The target is cytidine deaminase from Neoptera: MSSQPGKLMTLDKTDAKVQNLIKVATAARELAYVPYSKFKVGCALLTDKGNIYTGCNVENASFGLAICAERTAITKAVSEGDRHFVSLAVVSEMTGPCQSVAPCGACRQFIHEFGVKNDILIYCYNISTNEVLEITSPELLPWGFRLIE

The starting design is a 65-residue helical minibinder: QSPLEYFFNDEERLKRTLKTFGISDKEALKIYKEYKKAGSSDEAAKKLLRKYLPNDYDLFMNVFQ

Predicted structure:
Amino acid sequence: MSSQPGKLMTLDKTDAKVQNLIKVATAARELAYVPYSKFKVGCALLTDKGNIYTGCNVENASFGLAICAERTAITKAVSEGDRHFVSLAVVSEMTGPCQSVAPCGACRQFIHEFGVKNDILIYCYNISTNEVLEITSPELLPWGFRLIE
Amino acid sequence: QSPLEYFFNDEERLKRTLKTFGISDKEALKIYKEYKKAGSSDEAAKKLLRKYLPNDYDLFMNVFQ
Repeated sequence: MSSQPGKLMTLDKTDAKVQNLIKVATAARELAYVPYSKFKVGCALLTDKGNIYTGCNVENASFGLAICAERTAITKAVSEGDRHFVSLAVVSEMTGPCQSVAPCGACRQFIHEFGVKNDILIYCYNISTNEVLEITSPELLPWGFRLIE
Repeated sequence: QSPLEYFFNDEERLKRTLKTFGISDKEALKIYKEYKKAGSSDEAAKKLLRKYLPNDYDLFMNVFQ
């Protein structure tokens, strides 16, 4: 636990821009379609143009077809022609000993695709503990898969 | 039903989200009741958000863009 990358802090120790991004992600979480797991996740993505794109997870009866909040927000931004990301907040409510609401492996690779030229800052907020994990995109996925230009 | 109307039509959803923006549960309940009395429209929701979240309105509305 103590040797893991990233920085864990309480929400009040984050700066105002991060707090605002987390607020938006928290609101977006309430729109999640999660009839099977009831596990709501929200995401807010800040681009270098200053735009914020939101997402929430969308489940499917065929579980492999579910899409996470992070991929929802990223695909929305790209579909609008906005491809350069500064930071991303992901919000959930986890109970028990899990200290992190970090993105799943598929989402880590998805984020990694856009972190080639500049690292993306990721903020994982757990509503139940009021804790934020701050981590960079390369820290989130060491040795991430890339294709050569 | 618009995404904003969907959001406002659930008292508990509204309370949870508005709490994040510094609005007490008691005040959120007042906002919910005002919304219902005003006809439960997008315009009513926006007016209430401008009234109770004047500094965070634009930030909040990113969810419904």

The site centers on a target helix where Val24, Ala27, Ala28 and Leu31 form a nonpolar patch, bordered by Lys23 and Glu30. The binder meets it mainly with its second and fifth helices, helped by its first. All structures here are modeled, and every outcome is a prediction drawn from the computed interface, not a measurement.

The first mutant has glutamine in place of Thr20, histidine in place of Phe21 and arginine in place of Asn62, and predicted affinity decreases sharply. Thr20 and Phe21 originally cover target Lys23, while Asn62 rests on target Ile52. The mutant has no reliable binding geometry, so the damage cannot be traced to one edit.

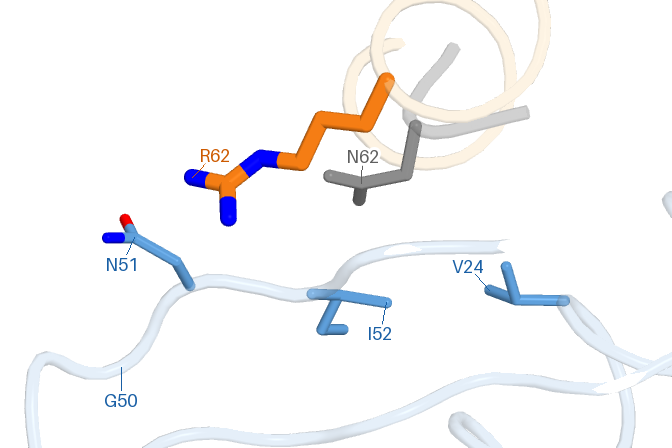
Arginine (orange) in place of Asn62 (gray), laid onto the earlier pose, with target Val24, Gly50, Asn51 and Ile52 (blue). Each close-up shows one of several predicted models, with close polar atoms joined by dashes; a bond that most other predictions lack is treated as absent in the text.

Alanine in place of Phe64 leaves predicted affinity essentially unchanged. The ring, on the fifth helix, only grazes target Leu31, so there is probably little to lose in this pose. Alanine makes no lasting contact, though neighboring Val63 picks up target Val24. The edit is not kept.

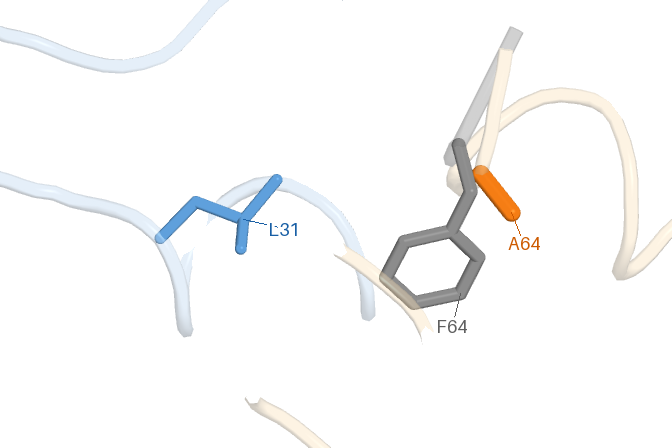
Alanine in place of Phe64, with target Leu31.

Lysine in place of Arg13, valine in place of Leu59 and glutamate in place of Val63 are together strongly disfavored by the calculation. The old side chains meet target Glu30, Asn20 and Val24, and Ala27 and Ala28, respectively. The mutant cannot be placed with confidence. Burying a carboxylate against two alanines is a plausible culprit, but it is not tested alone.

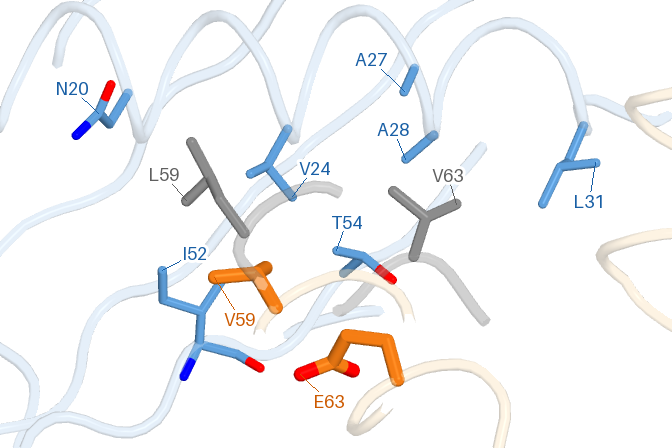
Glutamate in place of Val63 and valine in place of Leu59, laid onto the earlier pose, with target Asn20, Val24, Ala27 and Ala28.

Tyrosine in place of Val63 brings a large predicted loss. Valine lets the fifth helix sit against target Ala27 and Ala28, whereas tyrosine yields no dependable pose. The ring is presumably too bulky for such a close approach.

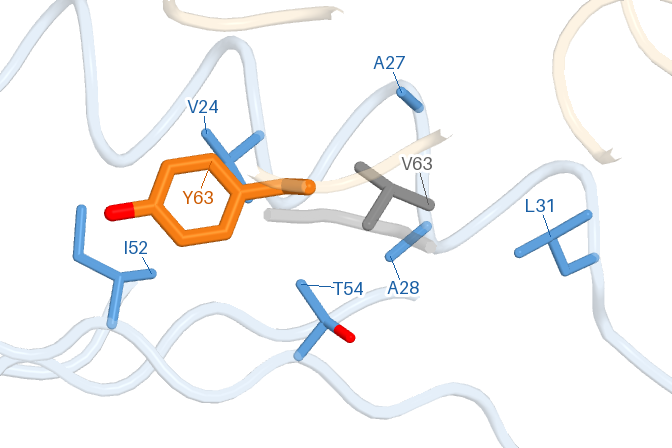
Tyrosine in place of Val63, with target Val24, Ala27, Ala28 and Leu31.

With asparagine in place of Pro3, predicted affinity increases. Proline, at the start of the first helix, has no regular partner, but asparagine lies against target Leu31, which binder Tyr6 releases. Target Glu30 trades its salt bridge from binder Arg16 to Arg13 and gains a hydrogen bond from binder Thr17, so part of the benefit may be indirect. This becomes the best design so far.

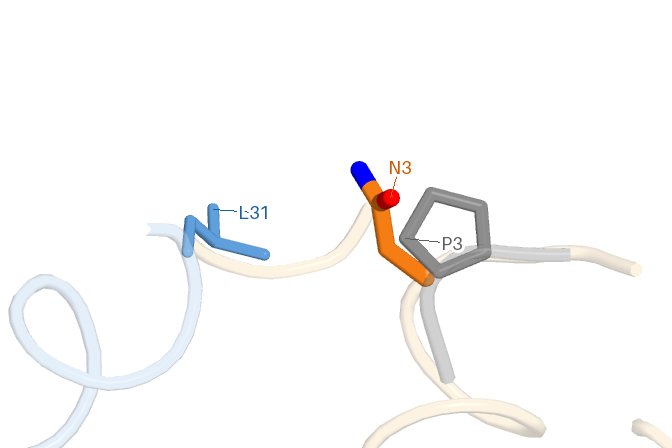
Asparagine in place of Pro3, with the old binder laid onto the new pose beside target Leu31.

On that background, asparagine in place of Arg13, with methionine in place of both Phe21 and Phe64, decreases predicted affinity steeply. The edits remove the arginine paired with target Glu30, one ring on target Lys23, and another that now touches target Ala27 and Leu31. Any of these could matter, and no trustworthy pose emerges to separate them.

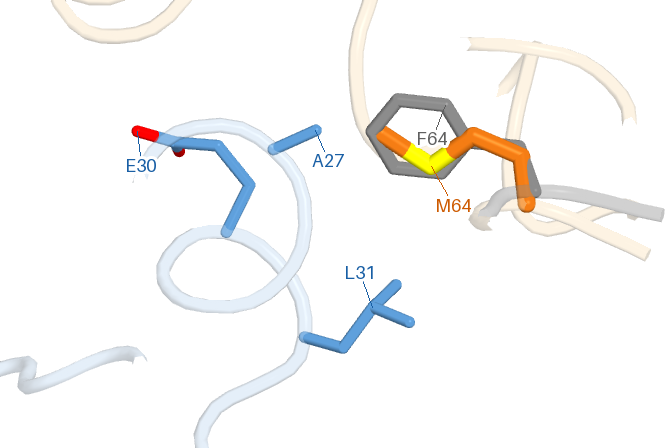
Methionine in place of Phe64, with target Ala27, Glu30 and Leu31.

Tyrosine in place of Phe7, arginine in place of Thr17 and leucine in place of Val63 give a large predicted loss. Beforehand, Phe7 and Thr17 both touch target Glu30, and Val63 sits on the target's alanine pair; afterward, the binder's position is uncertain. Even leucine may fit that surface poorly, although losing the threonine's hydrogen bond is another candidate.

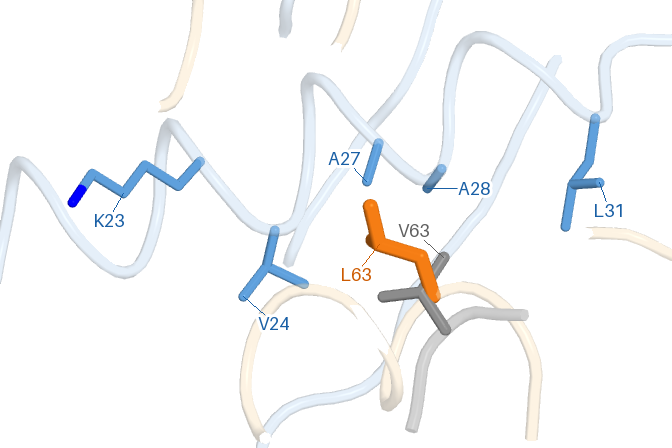
Leucine in place of Val63, laid onto the earlier pose, with target Val24, Ala27 and Ala28.

Phenylalanine in place of Tyr6 is disfavored by the calculation. Tyrosine just brushes target Glu30, but without its hydroxyl the ring settles on target Leu31 and the binder shifts. Although binder Phe7 gains nonpolar packing, Asn3 loses target Leu31 and Arg13 loses its salt bridge, apparently a poor exchange here.

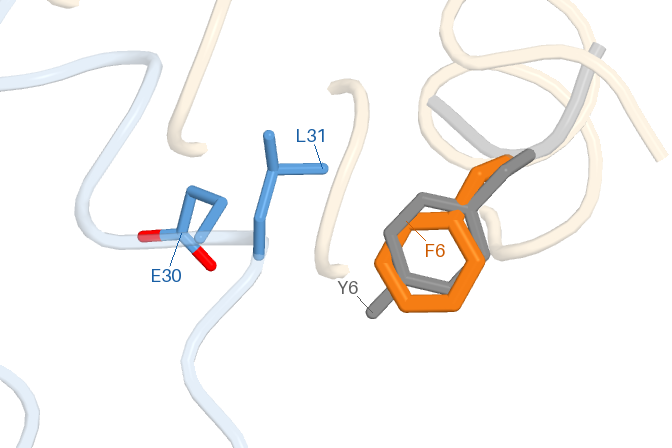
Phenylalanine in place of Tyr6, with the old binder laid onto the new pose beside target Glu30 and Leu31.

With histidine in place of Arg13, glutamine in place of Phe21 and tyrosine in place of Val63, predicted affinity decreases greatly. No convincing pose replaces the old contacts with target Glu30, Lys23, Ala27 and Ala28. This tyrosine is damaging by itself in the starting design and may be sufficient explanation.

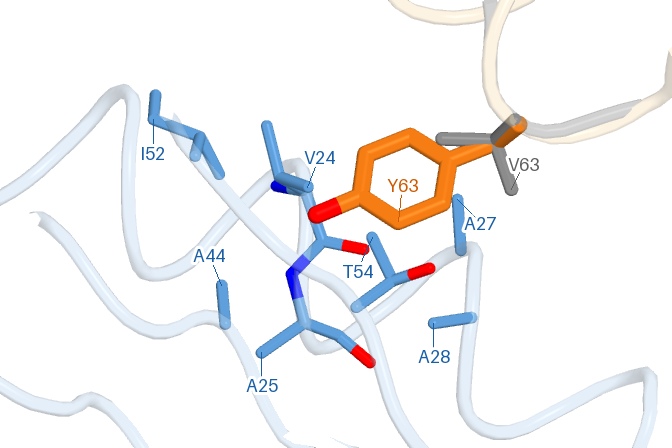
Tyrosine in place of Val63, laid onto the earlier pose, with target Val24, Ala27, Ala28 and Ile52.

Glutamine in place of both Arg13 and Val63, with methionine in place of Arg16, is heavily disfavored by the calculation. Removing Arg16 should ease repulsion from target Lys40, but neither arginine remains for target Glu30, and a polar amide replaces the valine on the alanine pair. Those costs probably dominate, though the modeled complex is too uncertain to show it.

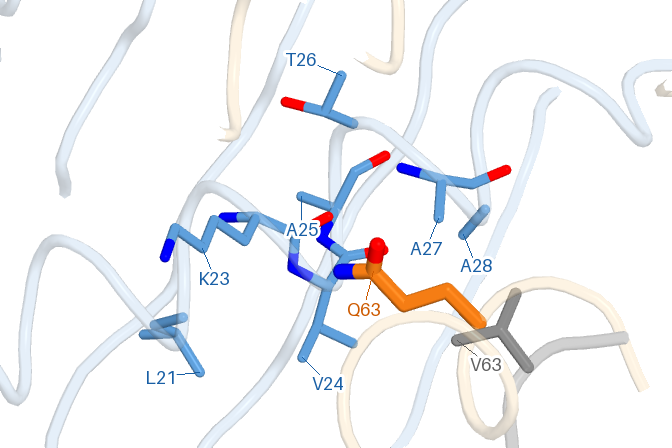
Glutamine in place of Val63, laid onto the earlier pose, with target Val24, Ala27 and Ala28.

Proline in place of Thr20, valine in place of Ile31 and glutamine in place of Asn62 produce a predicted gain. On the second helix, proline keeps threonine's contacts with target Lys23 and Thr26, though not Tyr125; its nonpolar ring may suit the lysine's aliphatic stem. Binder position 31 stays off the interface, and Gln62 only skims target Gly50 and Ile52.

The binder also shifts, bringing Tyr6 onto target Leu31 and Phe7 onto target Ala27 and Leu31, while giving up the Asn3 contact and the Arg13 salt bridge. A similar trade accompanies the predicted loss with Phe6, so these contacts do not fully explain the result. All three edits are carried forward.

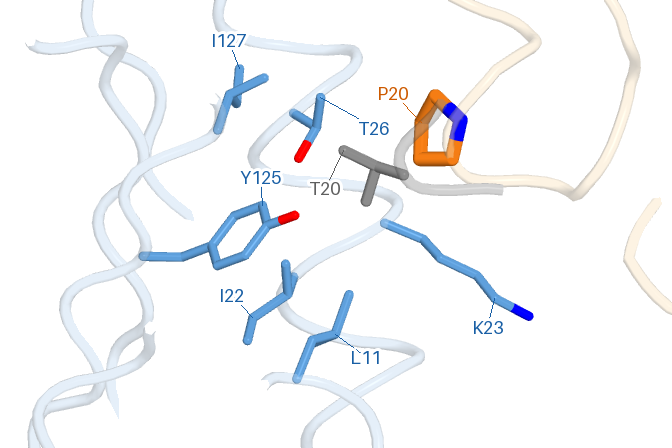
Proline in place of Thr20, with target Lys23, Thr26, Tyr125 and Ile127.

Isoleucine in place of Phe7, phenylalanine in place of Leu18 and lysine in place of Arg50 are together favored by the calculation. Isoleucine retains target Ala27 and Leu31 but leaves Glu30, plausibly a cleaner match for a hydrocarbon side chain. The other two positions make no persistent target contact before or after. Meanwhile, binder Arg16 moves from target Glu30 and Lys40 to a salt bridge with target Glu93, Lys19 reaches target Ile127, and Asn3 regains target Leu31. No single edit can be credited, and the trio becomes the best design so far.

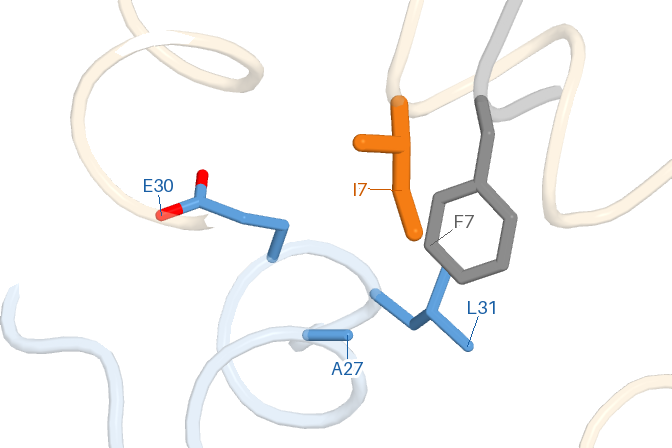
Isoleucine in place of Phe7, with target Ala27, Glu30 and Leu31.

Methionine in place of Ile7 decreases predicted affinity. The longer chain lies against target Glu30 instead of Ala27 and Leu31, and binder Phe60 loses target Val24 and Ala27. This suggests that compact, branched isoleucine seats the first helix better on the nonpolar patch.

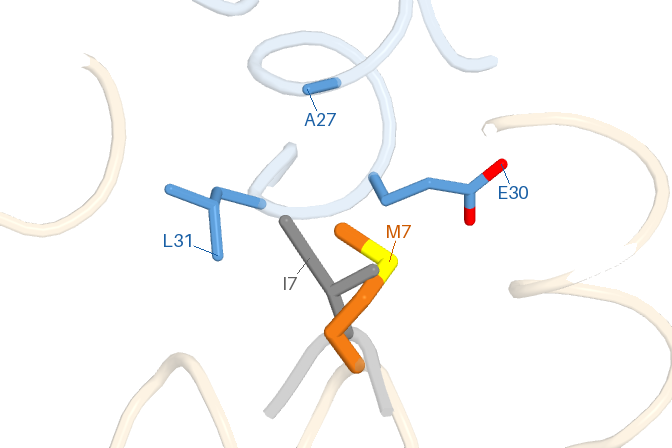
Methionine in place of Ile7, with target Ala27, Glu30 and Leu31.

Alanine in place of Thr17, leucine in place of Phe18 and asparagine in place of Gln65 leave predicted affinity about level. Alanine still touches target Ala27, and position 18 remains out of contact. In a shifted pose, the previously free binder terminus hydrogen bonds with target Ile52, Thr54 and Lys76. Lost contacts from binder Ile7 to target Ala27, and from the second helix to target Glu93 and Ile127, may cancel that benefit. The edits are not retained.

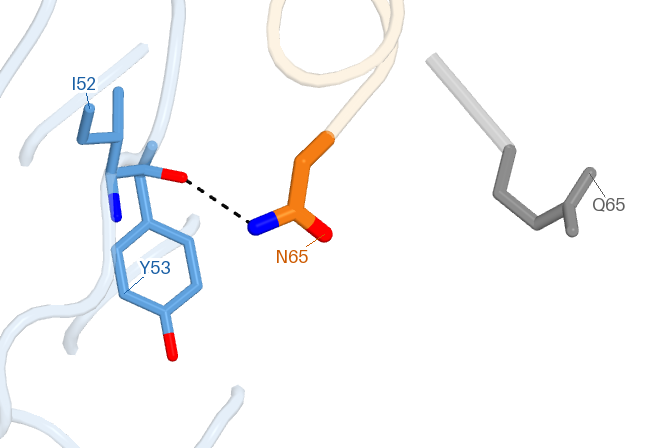
Asparagine in place of Gln65, with the old binder laid onto the new pose beside target Ile52 and Tyr53.

Asparagine in place of Gln65, on its own, makes no appreciable predicted difference and is also set aside. Neither amide holds on to the target, so this edit alone does not create the terminal hydrogen bonds.

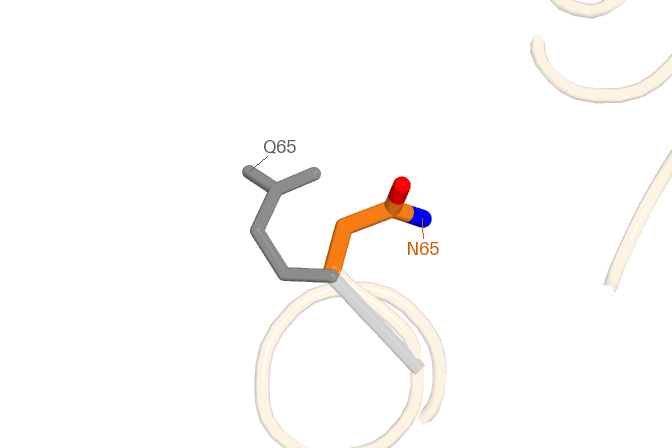
Asparagine in place of Gln65, with no target residue near enough to draw.

Alanine in place of Thr17, valine in place of Ala44 and asparagine in place of Gln65 result in a predicted loss. Position 17 keeps target Ala27, and position 44, on the fourth helix, stays clear of the target. The pose shifts and Asn65 again forms hydrogen bonds, but binder Ile7, Lys19 and Pro20 lose target Ala27, Ile127 and Tyr125, respectively. That packing may be worth more than the new bonds, though an effect of valine within the binder cannot be excluded.

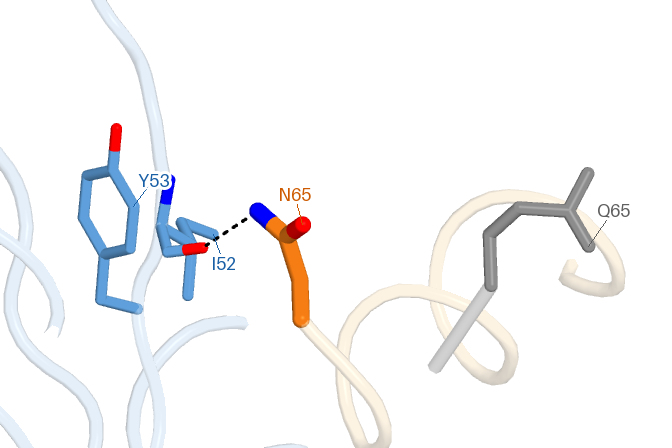
Asparagine in place of Gln65, with target Ile52 and Tyr53 and the old binder superposed on the new pose.

The best design overall combines Asn3, Ile7, Phe18, Pro20, Val31, Lys50 and Gln62. Its interface is modeled with confidence, and its predicted affinity is far above the starting design's: QSNLEYIFNDEERLKRTFKPFGISDKEALKVYKEYKKAGSSDEAAKKLLKKYLPNDYDLFMQVFQ

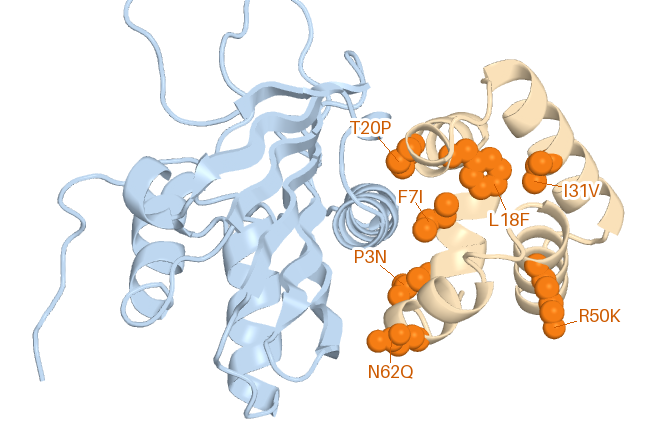
The final complex, with the target pale blue, the binder pale orange and the changed side chains as orange spheres.

The predictions favor close nonpolar coverage of target Val24, Ala27, Ala28 and Leu31. The binder supplies it through Tyr6 and Ile7 on the first helix, assisted by Asn3, and through Leu59, Phe60, Val63 and Phe64 on the fifth, although Phe64 is dispensable in the starting pose. Single edits support asparagine over proline at position 3, tyrosine over phenylalanine at 6, isoleucine over methionine at 7, and valine over tyrosine at 63.

Around that patch, the favored design places nonpolar Pro20 and Phe21 against target Lys23, with binder Asp56 answering its charge. Binder Arg13 lies against target Glu30, Arg16 pairs with target Glu93, and Lys19 rests on target Ile127. The calculation argues against larger or polar side chains at binder position 63 and, less directly, against replacing Arg13 or Phe21, which are only changed alongside other residues. Extra hydrogen bonds at the binder's terminus bring no predicted gain when they come at the expense of packing.